Researcher: The binder covers a lysine-rich patch of helices and loops on thioredoxin 1 from Desulfocapsaceae.

The target sequence is MEEKITLLNRESFGEFVKNNDCLVAFFKSKCPNCKVLLKVMEKCKAGRPEIAMACISSEDEEAVARMLAIGRVPTVLVYKGGEEKTRKSGVMKPAELEDLYLRA

The starting design, a 66-residue minibinder with three helices, is GEEEDELFDKFLEIIDENFDEDSSASDFLKFLKKVYYKVKSLPNPEKYKWFLKFLKDLIKDFEAAQ

Computed backbone of the complex, before any changes:
């Protein structure tokens, strides 16, 4: 089974968070910290493949980012039961990312 | 192992404290290279195999974008 971070857009974001308990990272293409966070997410996905993980470009999907008041990248959101439970900005340790999800 | 995880965690703290979305890719790449060669120079570098590969791959990504 493939262990991947799903790339979302404005058409797929809503359905993804409605149908999955998940982590979603907002990023920009020329953001060094975003690349690091995405690698941390890949590391966590390898250790916890049951956690659905996705990313979405705040610059390509400005309307979604604005609707959710995404002020800086990277920002990770936790969705459970179709609702945002918590969010955290910046680069974080694998254990912190895992705890963010598990404790939400 | 545990030593590698601790070093990786420290690296992430430094990244979060010193870089943001507006940071220069050039400055970031320079920092990555500095870390890579520092870790490679540690005693028993085989303990850091995953972290060295992580850094090397990330450096390649940023160099390809230049």
């Amino acid at each position: 089974m493939e262990e991947k971070i799903t790339l979302l857009n404005r058409e797929s974001f809503g359905e993804f968070v409605k149908n999955n308990d998940c982590l979603v990272a907002f990023f920009k293409s020329k953001c060094p910290n975003c690349k690091v966070l995405l690698k941390v997410m890949e590391k966590c996905k390898a250790g916890r493949p049951e956690i659905a993980m996705a990313c979405i470009s705040s610059e390509d999907e400005e309307a979604v980012a604005r609707m959710l008041a995404i002020g800086r990248v990277p920002t990770v959101l936790v969705y459970k039961g179709g609702e945002e439970k918590t969010r955290k900005s910046g680069v974080m340790k694998p254990a912190e990312l895992e705890d963010l999800y598990l404790r939400a | 192992g545990e030593e590698e995880d601790e070093l990786f965690d420290k690296f992430l703290e430094i990244i979060d404290e010193n870089f943001d979305e507006d940071s220069s890719a050039s400055d970031f790449l320079k920092f990555l290279k500095k870390v890579y060669y520092k870790v490679k120079s540690l005693p028993n570098p085989e303990k850091y195999k995953w972290f060295l590969k992580f850094l090397k791959d990330l450096i390649k990504d940023f160099e390809a974008a230049q």

Modeller: Every structure here, and every verdict on binding, is computed rather than measured. Each round alters the incumbent, the best design so far. Substituted residues are the binder's, and their contact partners are the target's.

Researcher: What does I15T/F19T do? I15 in helix 1 touches V91, and the loop backbone at F19 hydrogen-bonds to N33.

Modeller: Predicted affinity decreases sharply. T15 only grazes N33, T19 has no lasting contact, and binder E21 loses its hydrogen bond to V73. Small polar side chains may support this loop poorly.

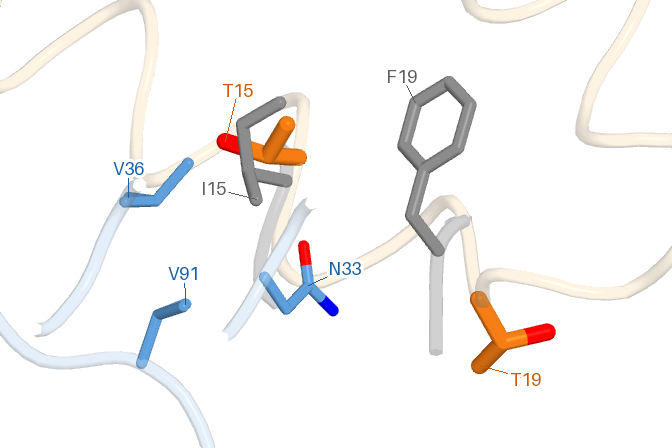
I15T/F19T near target N33 and V91, with old side chains gray, new ones orange and target residues blue. Dashes in these pictures mark polar contacts in a single prediction; the text goes by what most predictions agree on, which may be fewer bonds.

Researcher: And F62V/A65D in helix 3? F62 rests against P32 and K35, while A65 has no steady partner.

Modeller: It scores above the start and becomes the incumbent. V62 keeps K35, D65 forms a salt bridge with it, and binder L58 reaches K35 and K39. Pairing an acid with that lysine plausibly helps, though neither substitution is isolated.

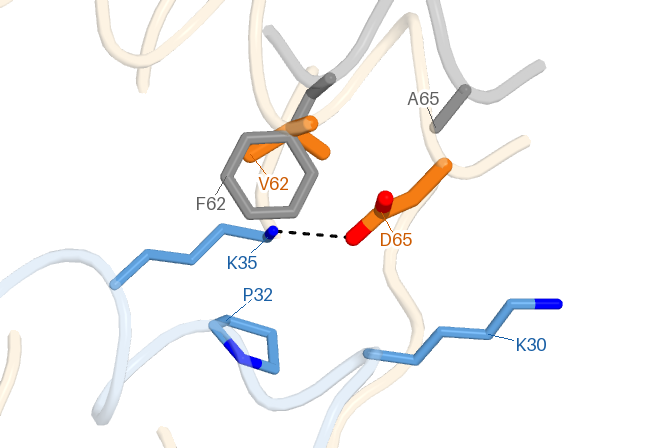
F62V/A65D beside target P32 and K35.

Researcher: What about F19L/D61K? F19 bonds to N33, and D61 in helix 3 pairs with K39.

Modeller: It scores far below the incumbent. No reliable binding arrangement emerges, so contacts cannot be read, but a lysine facing target K35 and K39 probably brings repulsion.

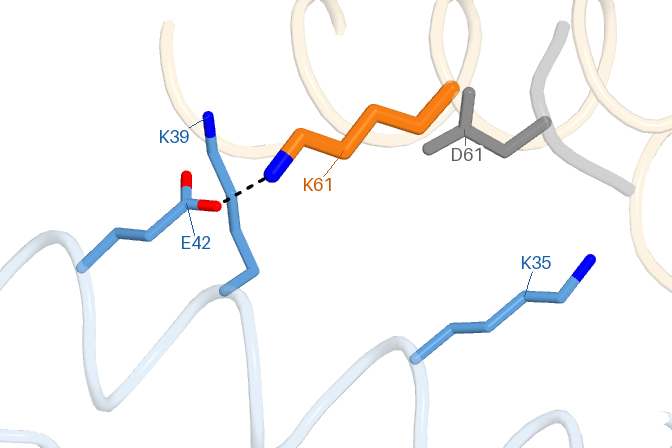
D61K near target K35, K39 and E42.

Researcher: Take F28L/D65E. F28 in helix 2 covers P32 and V36, and D65 pairs with K35.

Modeller: There is a large decrease in predicted affinity. E65 keeps the salt bridge and bonds to the K30 backbone, but L28 misses V36 and helix 3 loses some packing. Reduced nonpolar coverage may outweigh the added bond.

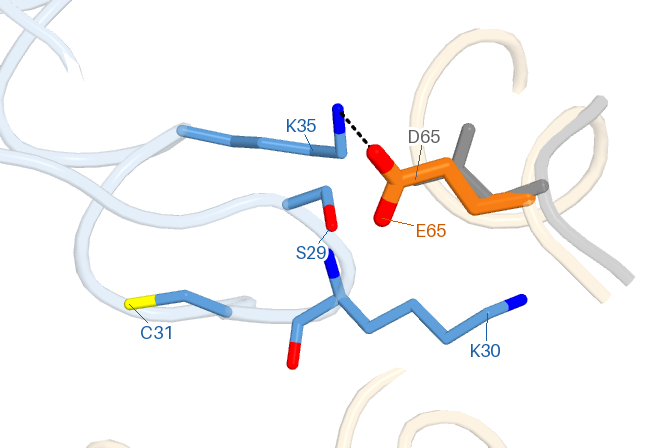
D65E beside target K30 and K35.

Researcher: How does E21M/S23T fare in the loop? E21 pairs with K28, touches C31 and V73, and bonds to the V73 backbone. S23 skims P32.

Modeller: Far below the incumbent. M21 lies against K28 and C31 without either polar link, T23 still skims P32, and binder D16 and F28 lose their V91 bond and V36 contact, respectively. That wider loosening may be the cost, and either substitution could cause it.

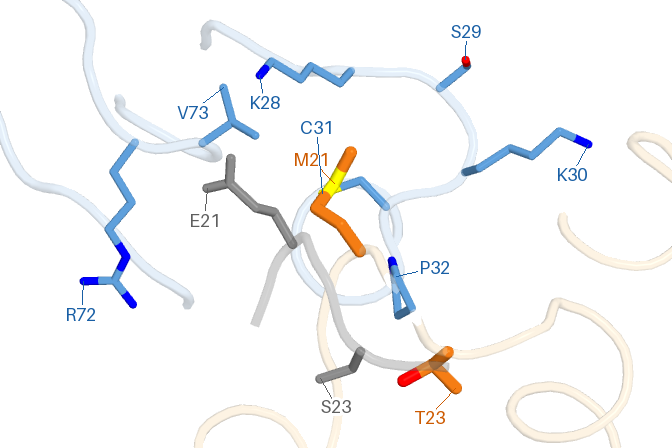
E21M/S23T near target K28, C31, P32 and V73.

Researcher: And I15Y/D16S? Both original residues touch V91, and D16 hydrogen-bonds to its backbone.

Modeller: Predicted affinity decreases greatly. Y15 bonds to N33 and touches V36 and V91, but S16 hardly reaches V91, and binder F19 loses its N33 bond. The ring's contacts apparently cannot replace those backbone links.

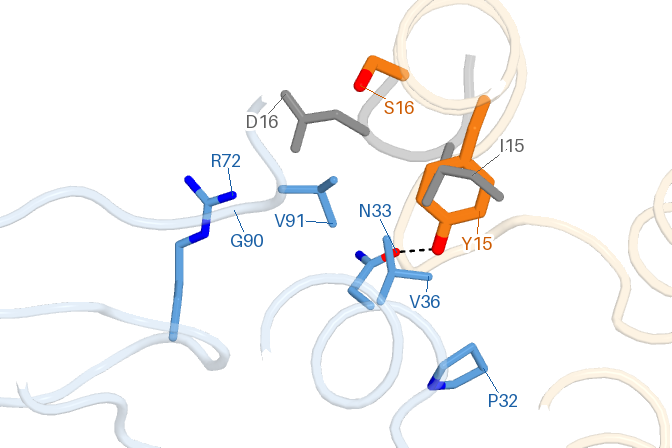
I15Y/D16S beside target N33, V36 and V91.

Researcher: What happens with D9Y/D16T? D9 in helix 1 leans on K93, and D16 holds V91.

Modeller: The design scores far below the incumbent. Y9 touches K93 and P94, while T16 only brushes V91. Losing the backbone bond is again a plausible cause.

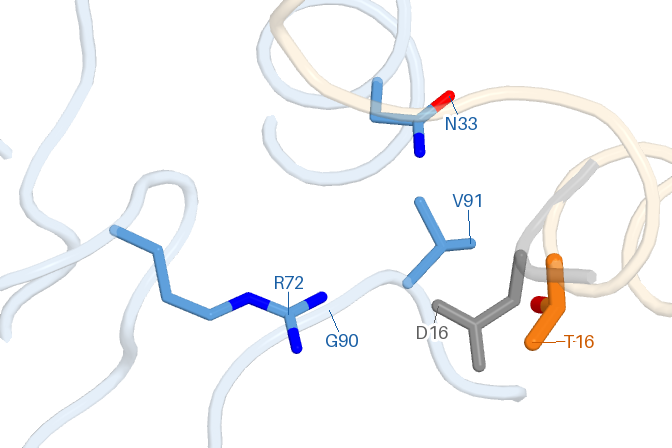
D16T near target G90 and V91.

Researcher: Consider D9N/E21P, where D9 touches K93 and E21 engages K28, C31 and V73.

Modeller: Predicted affinity decreases. N9 retains K93, and P21 sits against C31 and V73 without the salt bridge or hydrogen bond. Their loss may matter when nothing replaces them.

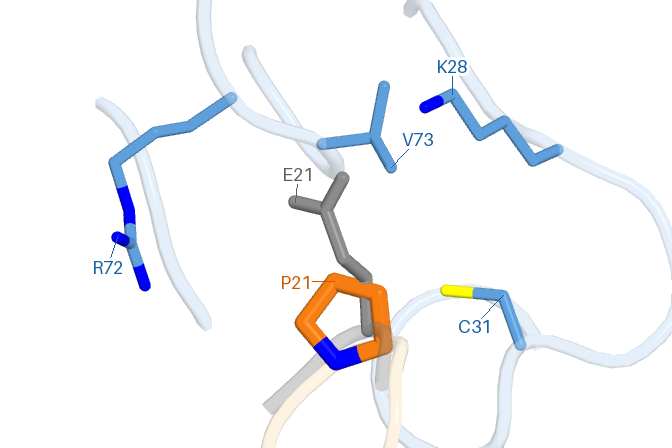
E21P among target K28, C31 and V73.

Researcher: And I15V/A25L? I15 touches V91, while A25 in helix 2 makes no stable contact.

Modeller: Predicted affinity increases, and both substitutions join the incumbent. V15 now meets V36, and L25 reaches K30 and P32. Leucine plausibly covers the proline ring and the lysine's nonpolar stem, though valine may share the credit.

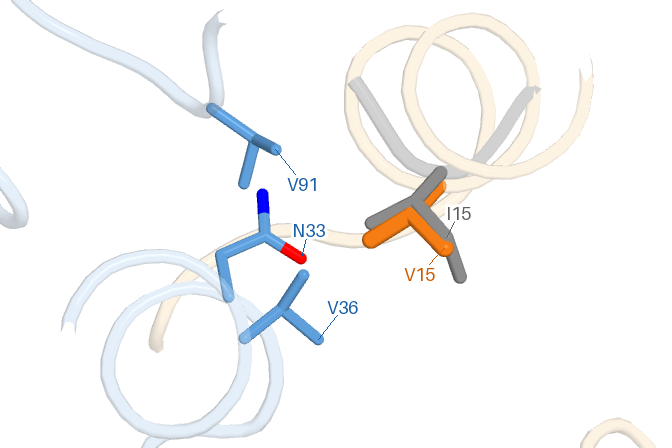
I15V near target N33, V36 and V91.

Researcher: What of F28W/L58I? F28 covers P32 and V36, and L58 in helix 3 lies along K35 and K39.

Modeller: It scores below the incumbent. W28 adds N33, but I58 loses K39, and binder D16 loses its V91 bond. The larger ring or the altered branching may disturb how the helices sit.

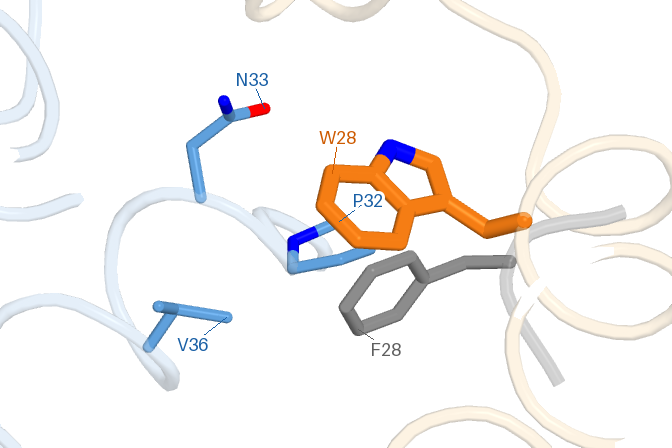
F28W against target P32, N33 and V36.

Researcher: How about L25M/F54M? L25 touches K30 and P32, and F54 in helix 3 touches K39.

Modeller: It scores about level, so the incumbent stays. Both methionines preserve those contacts, and M25 adds K35, although binder E21 and D61 lose their salt bridges. Flexible nonpolar chains seem adequate here.

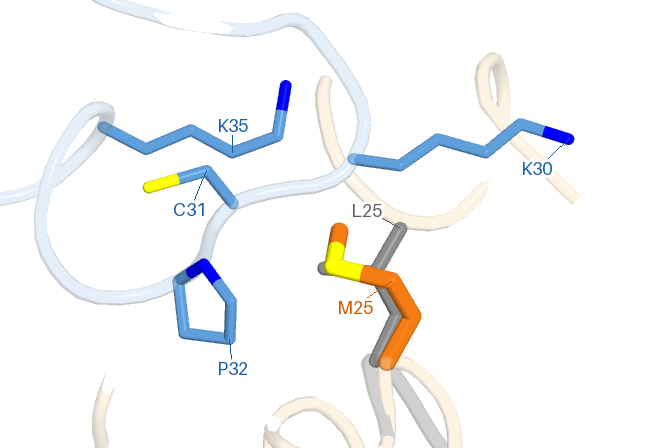
L25M beside target K30, P32 and K35.

Researcher: And D9N/F19L, with D9 against K93 and F19 bonded to N33?

Modeller: Predicted affinity is essentially unchanged, and neither is kept. Both contacts survive, as a backbone bond need not depend on an aromatic ring. This points toward D61K as the trouble in the earlier F19L round, though the incumbent has since changed.

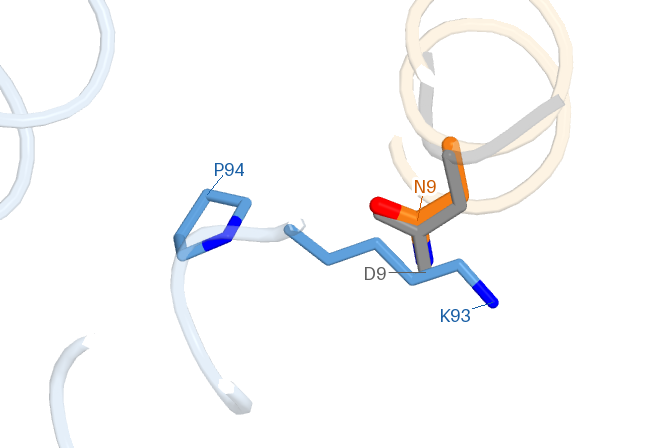
D9N near target K93 and P94.

Researcher: What does E21P/F28Y give? E21 engages K28, C31 and V73, while binder F28 covers P32 and V36.

Modeller: A rough tie, leaving the incumbent in place. P21 touches only V73, while Y28 keeps P32 and hydrogen-bonds to N33, as does the binder's V15 backbone. These bonds may offset what proline gives up.

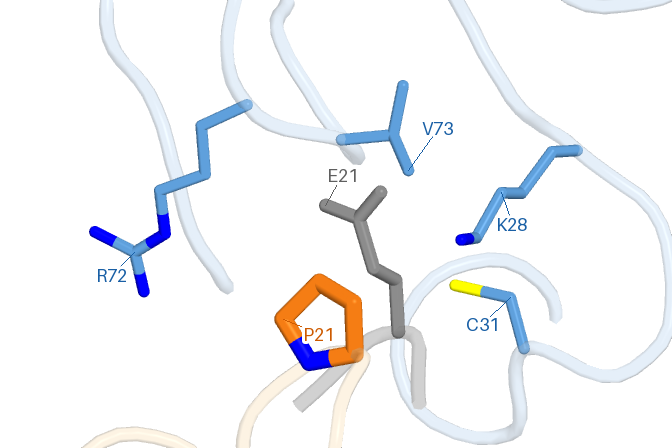
E21P near target K28, C31 and V73.

Researcher: Take V15K/D16V. V15 meets V36, and D16 bonds to V91.

Modeller: Predicted affinity decreases steeply. K15 bonds to N33, V16 touches V91 and M92, and the binder shifts, rearranging helix 1's contacts. Valine's side chain cannot hydrogen-bond, which may free the helix to slide.

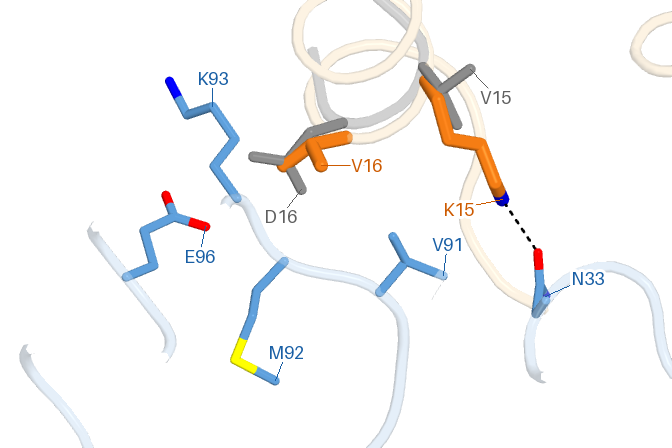
V15K/D16V near target N33, V91 and M92, with the old binder laid onto the new pose.

Researcher: And D16E/E21W? D16 bonds to the V91 backbone, and E21 engages K28, C31 and V73.

Modeller: Predicted affinity holds about steady, and the incumbent remains. E16 keeps the V91 bond and gains a salt bridge with R72. W21 covers the same partners as before and bonds to N33 through its backbone. Either acid appears to serve at position 16.

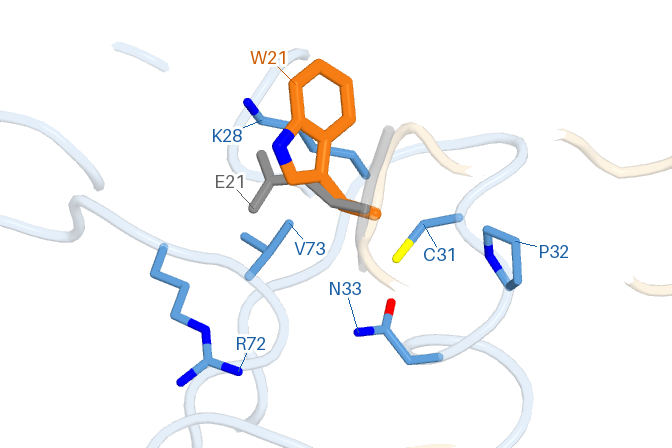
E21W among target K28, C31, N33 and V73.

Researcher: What about E13D/E21K? E13 in helix 1 forms a salt bridge with K93, as E21 does with K28.

Modeller: It scores alongside the incumbent and is not adopted. D13 retains its bridge, and K21 touches K28, C31 and V73 despite the neighbouring like charge. An acid at position 21 therefore looks dispensable.

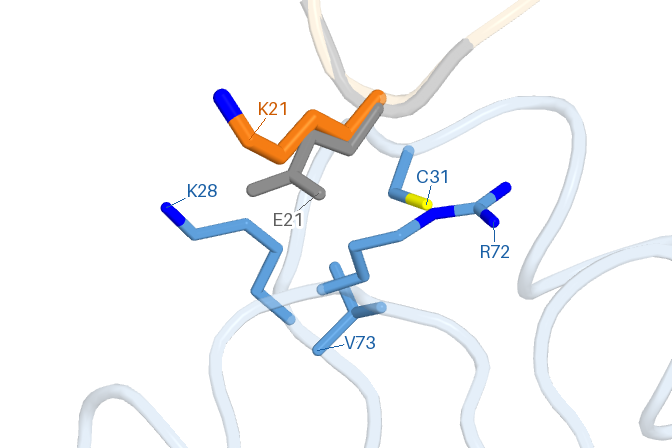
E21K beside target K28, C31 and V73.

Researcher: And E13N/S23A? E13 pairs with K93, while S23 skims K30 and P32.

Modeller: This scores below the incumbent. A23 skims the same residues, but neutral N13 scarcely meets K93, so the lost charge pair is the likelier cause.

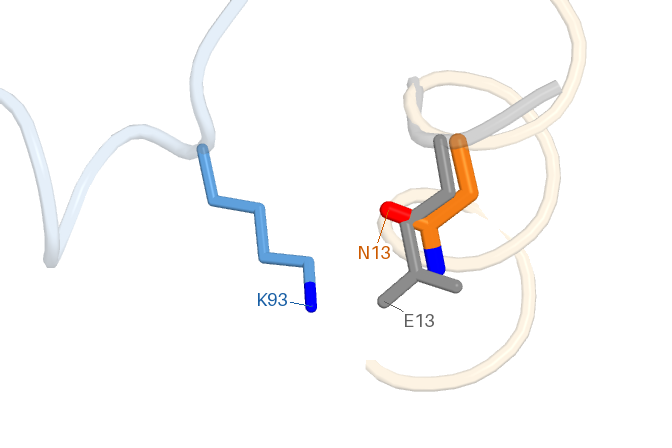
E13N near target K93.

Researcher: How does E13W/L25F do? E13 pairs with K93, and L25 covers K30 and P32.

Modeller: Predicted affinity decreases. F25 adds C31 and K35, but W13 has no steady partner. The missing salt bridge may again be responsible, although the bulkier F25 could contribute.

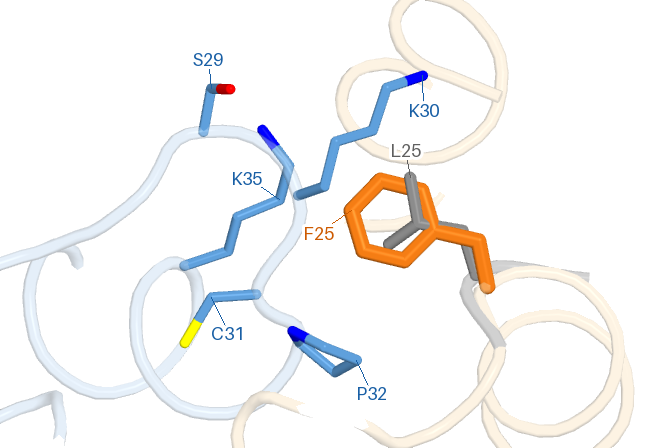
L25F against target K30, C31, P32 and K35.

Researcher: And L12V/D16S? L12 in helix 1 spans V40, V91 and K93, and D16 bonds to V91.

Modeller: It scores below the incumbent. V12 trades V40 for M92, S16 touches V91 without bonding, and binder E13 loses K93. Shorter side chains probably seat helix 1 less well.

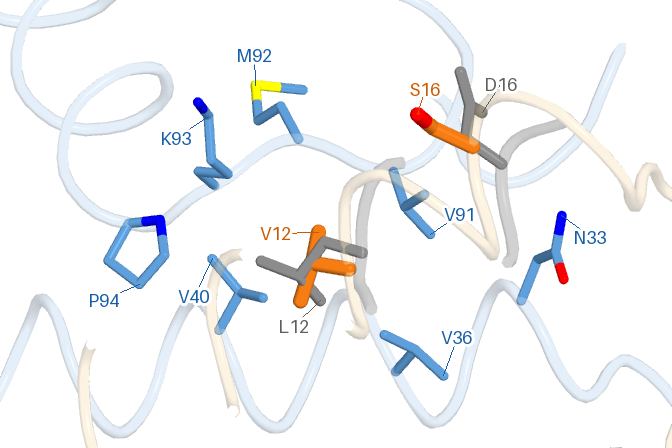
L12V/D16S near target V40, V91, M92 and K93.

Researcher: Which design comes out best overall?

Modeller: The one carrying I15V/A25L/F62V/A65D, which scores far above the start and has a confidently predicted interface.

Its sequence is GEEEDELFDKFLEIVDENFDEDSSLSDFLKFLKKVYYKVKSLPNPEKYKWFLKFLKDLIKDVEADQ

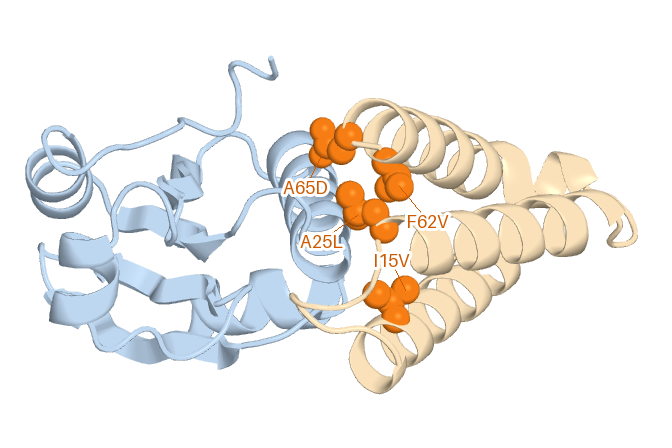
The final complex, with the target pale blue, the binder pale orange and side chains changed from the start as orange spheres.

Researcher: So what does this target want from a binder?

Modeller: The predictions favor nonpolar coverage of target P32, V36, V40 and V91, supplied by binder L12, V15, L25 and F28, with acids around it. Binder position 16 does best as aspartate or glutamate bonding to the V91 backbone, and position 13 as an acid facing K93. On helix 3, D61 and D65 complement target K39 and K35, while L58 lies along both lysines. Binder positions 9, 19 and 54 accept some substitutions, and 21 tolerates varied chemistry, depending on the accompanying change.

The predictions argue against removing the acids at binder positions 13 and 16, placing a positive charge at 61, or putting polar residues at 15. Designs with leucine or tryptophan at 28, or with S23 replaced, also score lower. Because the substitutions come in pairs, each of these preferences remains an inference.